# Mutating a nanobody against an SP-RING domain protein

The target is a metazoan SP-RING-type domain-containing protein, possibly just one domain of it: KRWFQSNNDDSIQQTGILVSLKCPITFKRIQLPARGADCKHIQCFDLQSYLQLNCDRGTWRCPVCNNSAQLEGLEVDQYIWGILSGVNNNKMEVEEITIDPSANWKAHSRETDEEASLSSF

The starting nanobody, numbered sequentially along its chain: QVQLQESGGGLVQAGGSLRLSCAVSGITVSDYIMYWYRQAPGKQRELVAIITISGYISYADSAKGRFTISRDNTKNTVYLQMDNLKPEDTAVYYCNAQGGPEQYWGQGTQVTVSS

Predicted structure:
């Protein structure tokens, strides 16, 4: 029985973090990954989608953490942007990546026949 | 120790409804982005629904109008209400919690929709 493991993914998760490339606002692939300067999460939202969300009567609060994310404080995540640029330029069907503590990343692929170790994709 | 425990799965006829629960211990659900994923045999894992820390909710196109994610902070539990179920909804459903660099998965609950 595996009840004390919480699941096998828990021990594997300590070596890497699954990050979604989908915008939590639109559920579509992020084109330009943004966060507010005060955000403490890896998950990005799509910059243009965020601007559209706020263009009329927006509160200018991060849709992920609800911290203030005013226009002048928005930051593009250069690391995620590089990954997305590569994925987009190669027209890859990737919706998730795994990032390890050394900032290496790996795309989740259908070629993995099991829920792959986050460190070994 | 953090645990995410899914329940509420089972066998249901097409058109039926199920409510999945993800009972969480060791963390506070409102501090984490909560996701529901599903994986059918031989298919790639699919993100189905999101409820963010701020309470913002979004769904995959395949789930819009039929599924409802919710969070009960007093019970530290996330739900996925699934209505008008279809055979293509058959899968193992997993909840996932993500904060900063932290991420936790449940073990999954099987949902089987018969025609």
């Amino acid at each position: 029985k595996r009840w004390f493991q919480s699941n096998n993914d828990d021990s594997i998760q300590q070596t890497g973090i699954l990050v979604s490339l989908k915008c939590p606002i639109t559920f579509k692939r992020i084109q330009l990954p943004a966060r507010g300067a005060d955000c403490k999460h890896i998950q990005c939202f799509d910059l243009q989608s965020y601007l559209q969300l706020n263009c009329d009567r927006g509160t200018w609060r991060c849709p992920v953490c609800n911290n203030s994310a005013q226009l002048e404080g928005l930051e593009v995540d250069q690391y995620i942007w590089g990954i997305l640029s590569g994925v987009n330029n190669n027209k890859m069907e990737v919706e998730e990546i795994t990032i390890d503590p050394s900032a290496n990343w790996k795309a989740h692929s259908r070629e993995t026949d099991e829920e792959a170790s986050l460190s070994s994709f | 120790q953090v645990q995410l425990q899914e329940s509420g799965g089972g066998l249901v006829q097409a058109g039926g409804s199920l409510r999945l629960s993800c009972a969480v211990s060791g963390i506070t659900v409102s501090d984490y982005i909560m996701y529901w994923y599903r994986q059918a045999p031989g298919k790639q894992r699919e993100l189905v629904a999101i409820i963010t820390i701020s309470g913002y909710i979004s769904y995959a196109d395949s789930a819009k109008g039929r599924f409802t994610i919710s969070r009960d902070n007093t019970k530290n539990t996330v739900y996925l209400q699934m209505d008008n179920l279809k055979p293509e909804d058959t899968a193992v459903y997993y909840c996932n919690a993500q904060g900063g660099p932290e991420q936790y998965w449940g073990q999954g609950t099987q949902v089987t929709v018969s025609s």

All structures and effects on binding here are a prediction model's estimates, not measurements.

## 1. S58Y and Y104Q

The first mutant, S58Y with Y104Q, is a large predicted loss against the starting design, our initial reference. In the nanobody's CDR2, S58 hydrogen-bonds to the backbone of target P24, while Y104 in CDR3 only grazes target D10. The mutant has no reliable placement on the target. A tyrosine ring may be too bulky for the serine's spot, though the pair cannot tell us which mutation is responsible.

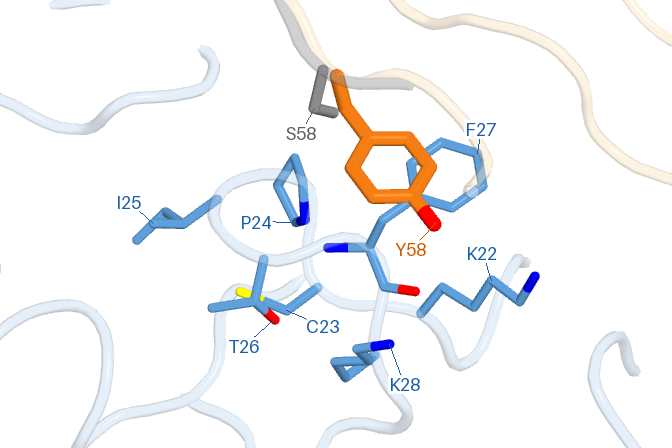
S58Y overlaid on the earlier pose near target P24 to F27, with the old side chain gray, the new one orange and target residues blue. Only one of the repeated predictions is pictured each time, with dashes for its possible hydrogen bonds; the text counts only contacts that most of the models share.

## 2. S54L, Y59W and Y104H

Combining S54L, Y59W and Y104H is predicted to be very harmful. In the reference, CDR2 residue S54 hydrogen-bonds to the backbone of target P63, pairs backbone to backbone with V64 and rests against N66. The two tyrosines only brush target F27 and D10, respectively. S54 has the most contacts to lose, but the mutant docks too uncertainly to show what goes wrong.

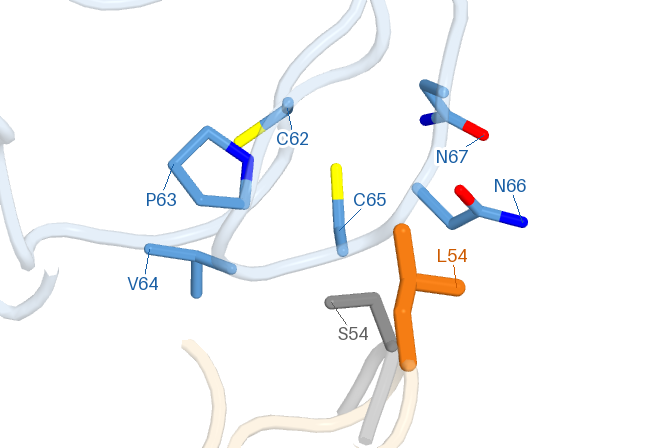
S54L overlaid on the earlier pose, beside target P63, V64 and N66.

## 3. Y56V and E102S

With Y56V and E102S, the nanobody is expected to be a stronger binder. Y56 in CDR2 lies against target I25 and P63, and the smaller valine keeps only P63 as the pose shifts. Position 102 in CDR3 makes no lasting contact as either glutamate or serine.

Trimming the ring may let the nanobody settle better, or removing a negative charge may help, but the contacts do not decide it. Both mutations enter the reference.

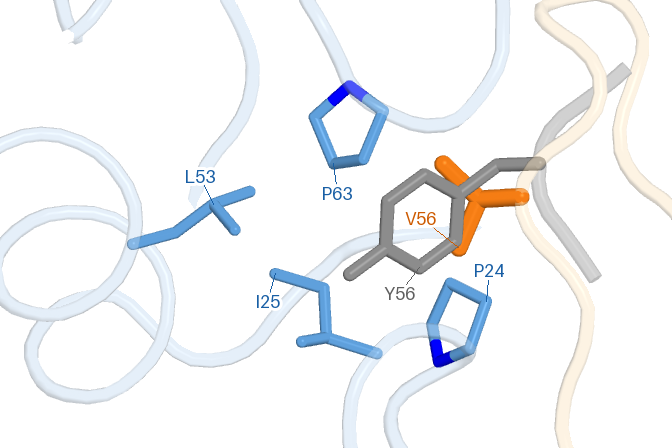
Y56V with target P24, I25, L53 and P63.

## 4. T52A, I53V and G100R

T52A, I53V and G100R together are far inferior by the score. In CDR2, the reference's T52 hydrogen-bonds to the backbone of target P63 and touches P63 and V64, while I53 shares a backbone hydrogen bond with V64 and leans on C65. In CDR3, G100 makes a backbone hydrogen bond with target K40.

Alanine lacks threonine's hydroxyl, valine shortens a hydrophobic side chain, and arginine adds bulk and charge. Any of these could explain why no convincing pose remains.

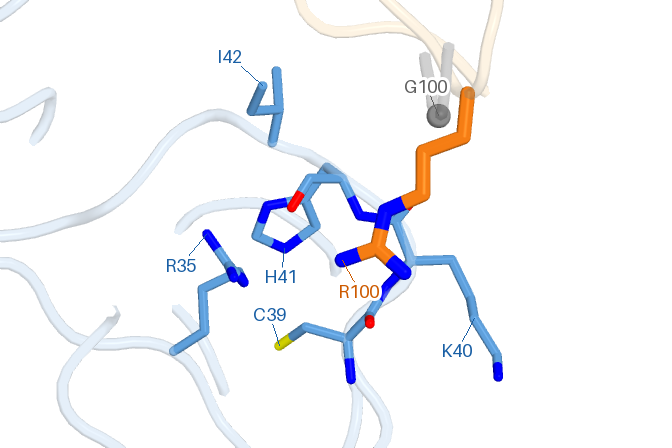
G100R overlaid on the earlier pose, near target K40, H41 and I42.

## 5. G100K and Y104V

The pair G100K and Y104V gives a predicted loss. The pose moves, and the backbone bond from nanobody position 100 to target K40 disappears, as does Y104's faint contact with target N7. Neither new residue finds a steady partner. Glycine permits backbone shapes that other residues find costly, so it may suit this loop, although Y104V could also contribute.

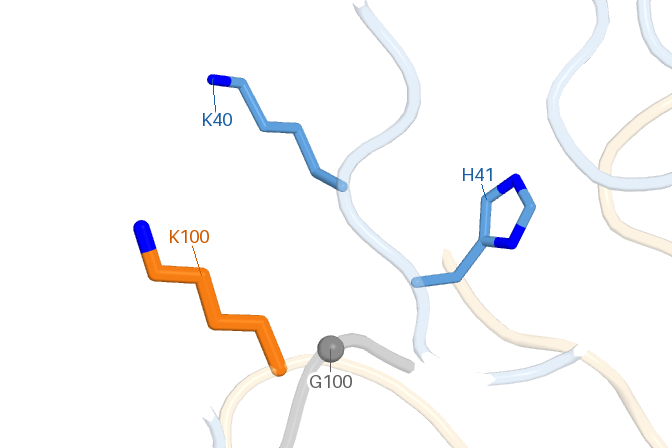
G100K beside target K40 and H41.

## 6. S54Y

S54Y alone is expected to make a much weaker binder. The serine's bonds to target P63 and V64 and its contact with N66 give way to an uncertain placement. This stretch of the target may be unable to accommodate a large, rigid ring in this design.

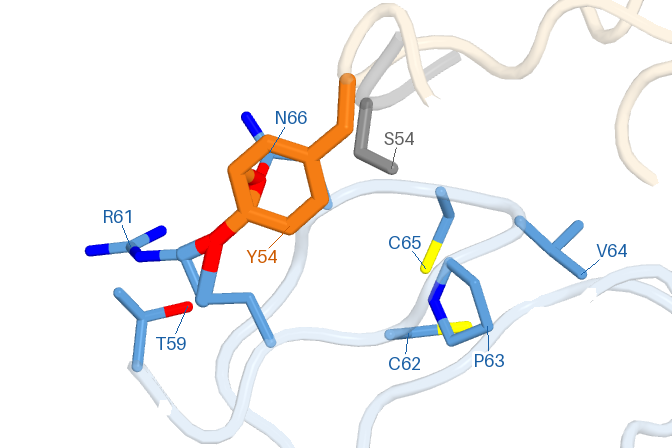
S54Y alongside target R61 to N66.

## 7. I53M, G100R and Q103Y

A large predicted loss follows from I53M, G100R and Q103Y. Besides altering the residues that meet target V64, C65 and K40, this mutant replaces CDR3's Q103, which lies against target I17 and L18 and hydrogen-bonds to the L18 backbone. Tyrosine may not reproduce that fit, but without a dependable pose the three effects cannot be separated.

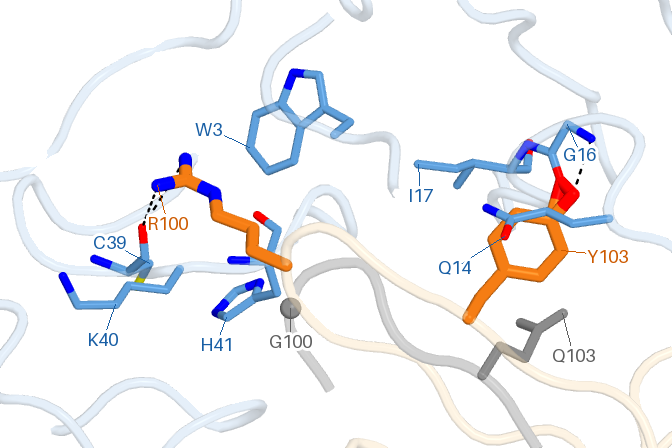
Q103Y and G100R with target G16, I17, K40 and H41.

## 8. S58I

On its own, S58I is predicted to be very harmful. The reference's serine bonds to the backbone of target P24 and sits against F27, whereas the mutant cannot be placed with confidence. Isoleucine might seem a natural partner for phenylalanine, but it is larger than serine and has no hydroxyl. Together with mutant 1, this suggests a snug site that favors a small hydrogen-bond donor.

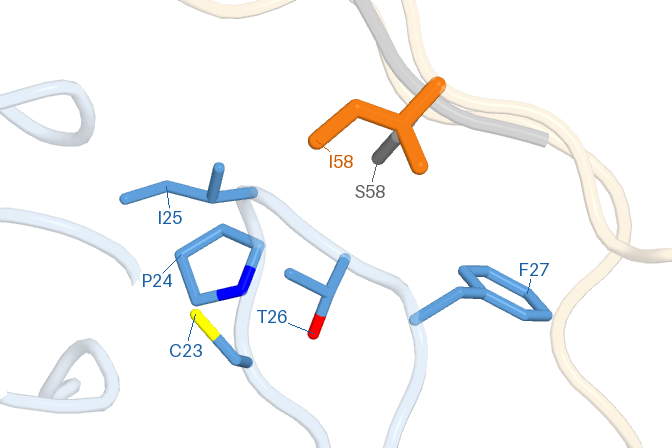
S58I near target P24, T26 and F27.

## 9. I50T, S54Q and Q103D

The mutant carrying I50T, S54Q and Q103D is far inferior by the score, and its docking is unresolved. In the reference, CDR2's I50 rests on target P24 and F27, a hydrophobic surface that probably suits threonine less well. Glutamine lengthens the side chain facing target P63 and N66. Aspartate at 103, unlike glutamine, has no side-chain hydrogen to donate to the target's backbone. Each is a plausible cost.

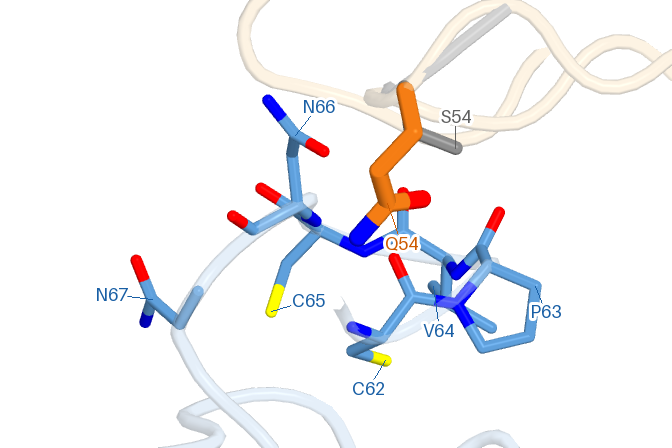
S54Q overlaid on the earlier pose, next to target P63, V64 and N66.

## 10. I53L

The single mutation I53L brings a large predicted loss. Isoleucine here makes a backbone bond with target V64 and touches C65, but leucine yields no trustworthy pose. The two have the same atoms and differ in where they branch, so shape seems to matter more than hydrophobicity alone.

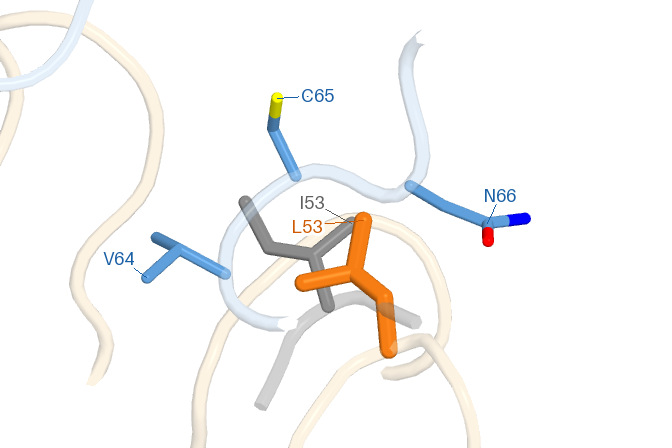
I53L with target V64, C65 and N66.

## 11. S58M and G100E

With S58M and G100E, we expect a much weaker binder. These replace the nanobody's serine at target P24 and F27 and its glycine at K40, and the model no longer settles on a binding mode. The result fits a preference for small residues at both positions without isolating either.

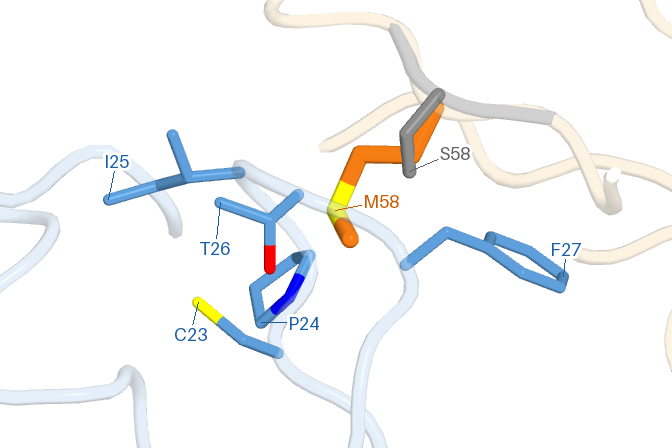
S58M overlaid on the earlier pose, near target P24 and F27.

## 12. I53V and Y59H

I53V plus Y59H is predicted to be very harmful, with no clear pose. The reference's Y59 only skims target F27, so suspicion falls on I53 and its contacts with V64 and C65. Valine keeps isoleucine's branch point but is one carbon shorter, so reach may matter too. An effect of Y59H on the nanobody itself remains possible.

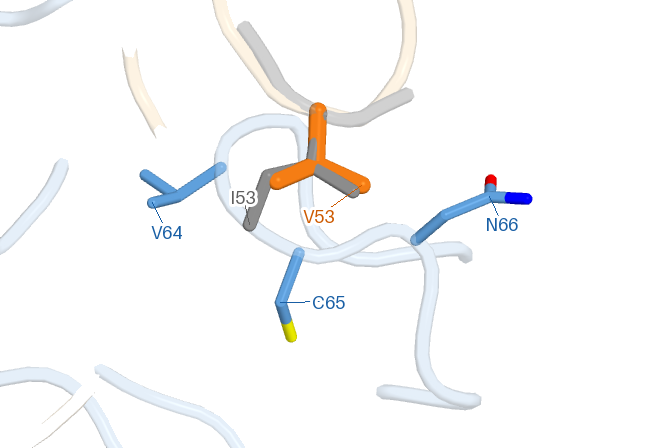
I53V beside target V64, C65 and N66.

## 13. S54I, G99R and P101Y

Together, S54I, G99R and P101Y give a predicted gain. The nanobody's I54 gives up serine's hydrogen bonds and lies against target R61, P63 and N66. In CDR3, G99 had no steady partner, but arginine reaches the backbone of target C65. P101 barely met target I17, whereas tyrosine spreads over W3, K40, H41 and I42.

The pose shifts as well. The nanobody's T52 loses its bond to target P63 but gains contact with P24, while I53 gains a backbone bond with P63 and packing against V64. The nanobody's I33 and Y35 both let go of target Q43.

The wider CDR3 footprint may outweigh these losses, though no single mutation can take the credit. Position 54 evidently can hold more than serine, given a suitable shape or suitable companions. All three mutations join the reference.

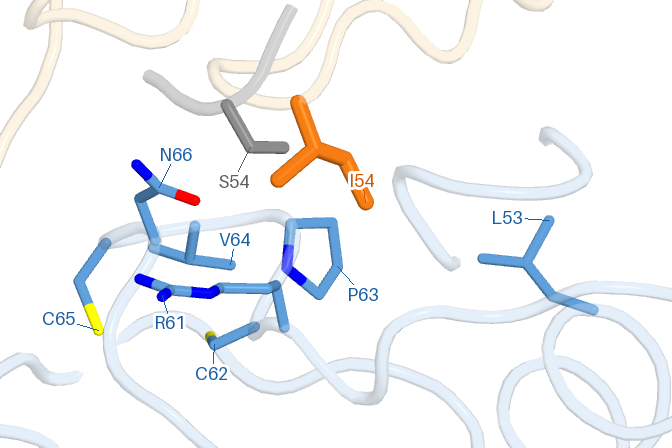
S54I with target R61, P63, V64 and N66.

## 14. R99L, Y101L and Q103D

Making R99L, Y101L and Q103D is expected to weaken binding greatly, and no credible pose emerges. The leucines remove the arginine that bonds to target C65 and the ring that covers W3 and K40 to I42. Aspartate replaces the glutamine that bonds to target L18. This points to CDR3's importance as a whole without ranking its residues.

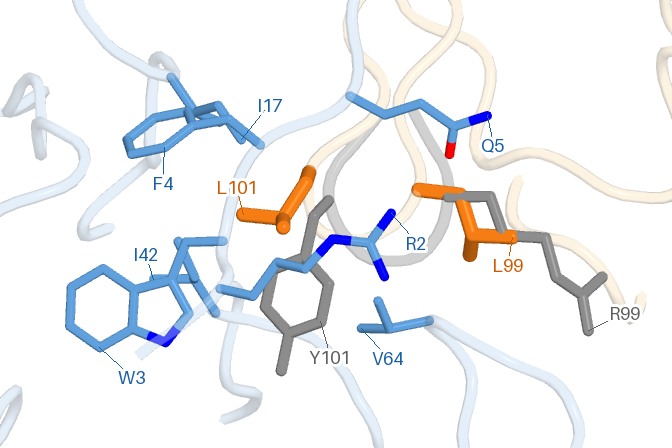
Y101L and R99L overlaid on the earlier pose, with target W3, I42 and V64.

## 15. I50G

I50G by itself is a large predicted loss. It removes the nanobody side chain resting on target P24 and F27, and the placement becomes unreliable. Glycine probably leaves a gap against this hydrophobic patch and may also loosen the nanobody's own structure.

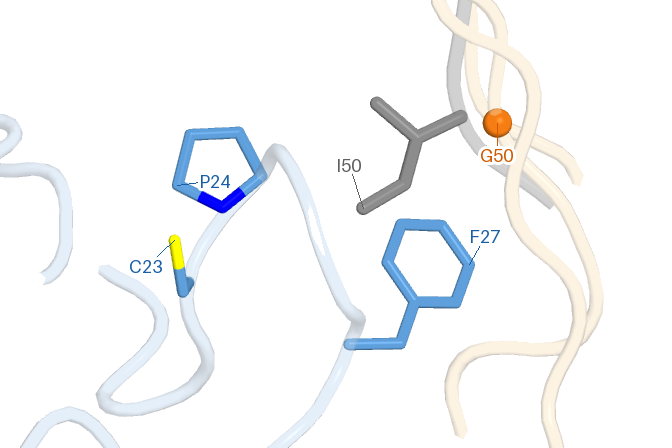
I50G facing target C23, P24 and F27.

## 16. I54T, Y59N and Y101W

The combination of I54T, Y59N and Y101W is far inferior by the score. In a shifted pose, the nanobody's T54 keeps target N66 but loses R61 and P63, while N59 grazes F27 as tyrosine did. W101 keeps target I42 but trades W3, K40 and H41 for the target's I17 and I99.

The nanobody's T52 also leaves target P24, and I53 loses its bond to P63 and its contact with N66. The weakened CDR2 grip may be the main cost, whichever mutation causes it.

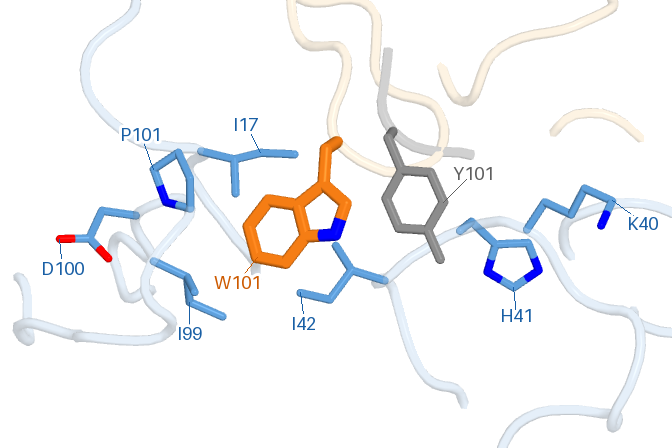
Y101W among target I17, K40, H41, I42 and I99.

## 17. G100H

G100H is predicted to be harmful. The reference's glycine now only brushes target K40, H41 and I42, and histidine adds a hydrogen bond to the K40 backbone. However, the nanobody's neighboring R99 loses its bond to target C65. The new side chain seems to disturb the loop, showing how an added contact can come at a neighbor's expense.

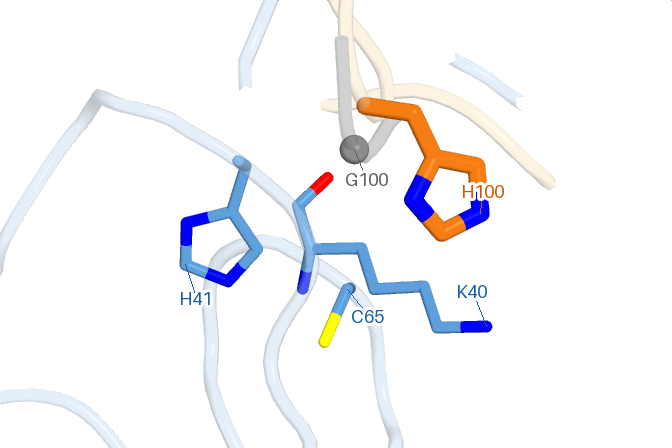
G100H with target K40, H41 and C65.

## 18. Q98L

The Q98L mutant is expected to be a stronger binder. In CDR3, the reference's Q98 only grazes target L18 and Q43, whereas leucine sits firmly against Q43. The nanobody's Y35, in CDR1, regains its hydrogen bond to Q43, although I54 loses target R61. Leucine may help hold Q43 in place for that bond while replacing an underused polar group. This mutant becomes the reference.

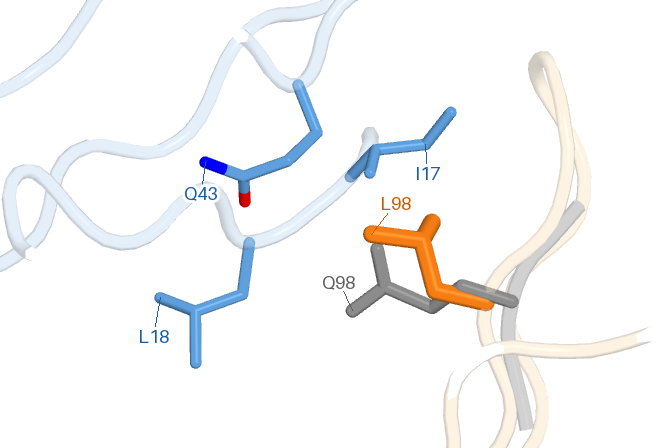
Q98L beside target I17, L18 and Q43.

## What the predictions favor

The best design carries S54I, Y56V, Q98L, G99R, P101Y and E102S. It is far superior to the start by the score, and its interface is predicted with confidence.

Its sequence is: QVQLQESGGGLVQAGGSLRLSCAVSGITVSDYIMYWYRQAPGKQRELVAIITIIGVISYADSAKGRFTISRDNTKNTVYLQMDNLKPEDTAVYYCNALRGYSQYWGQGTQVTVSS

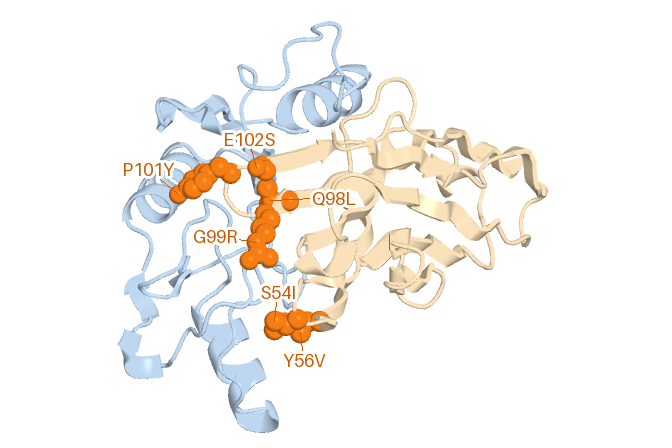
The final complex, with the target pale blue, the nanobody pale orange and the side chains that differ from the start as orange spheres.

Against the target's P24 to F27 loop, the predictions favor a hydrophobic I50 and a small, hydrogen-bonding S58, flanked by the framework's L47 and A60. The nanobody's V56 ends up against target I25 and L53. Along target P63 to N66, they favor closely fitting branched side chains at nanobody T52, I53 and I54.

In CDR3, the favored set is a hydrophobic L98 beside target Q43, a long donor, R99, reaching the C65 backbone, a flexible G100, and an aromatic Y101 over K40 to I42. Q103 bonds to the backbone of target L18, which the framework's Y37, R45 and W105 also surround. The nanobody's Y35 bonds to target Q43, and R45 forms a salt bridge with target E96, though neither was mutated.

The clearest things to avoid are stripping the side chain from nanobody position 50, swapping I53 even for leucine, putting tyrosine at 54, and adding bulk at 58 or 100. The preferences at 52, 54, 56, 99, 101 and 103 rest largely on combined mutations, so they are best treated as a set that is predicted to work together.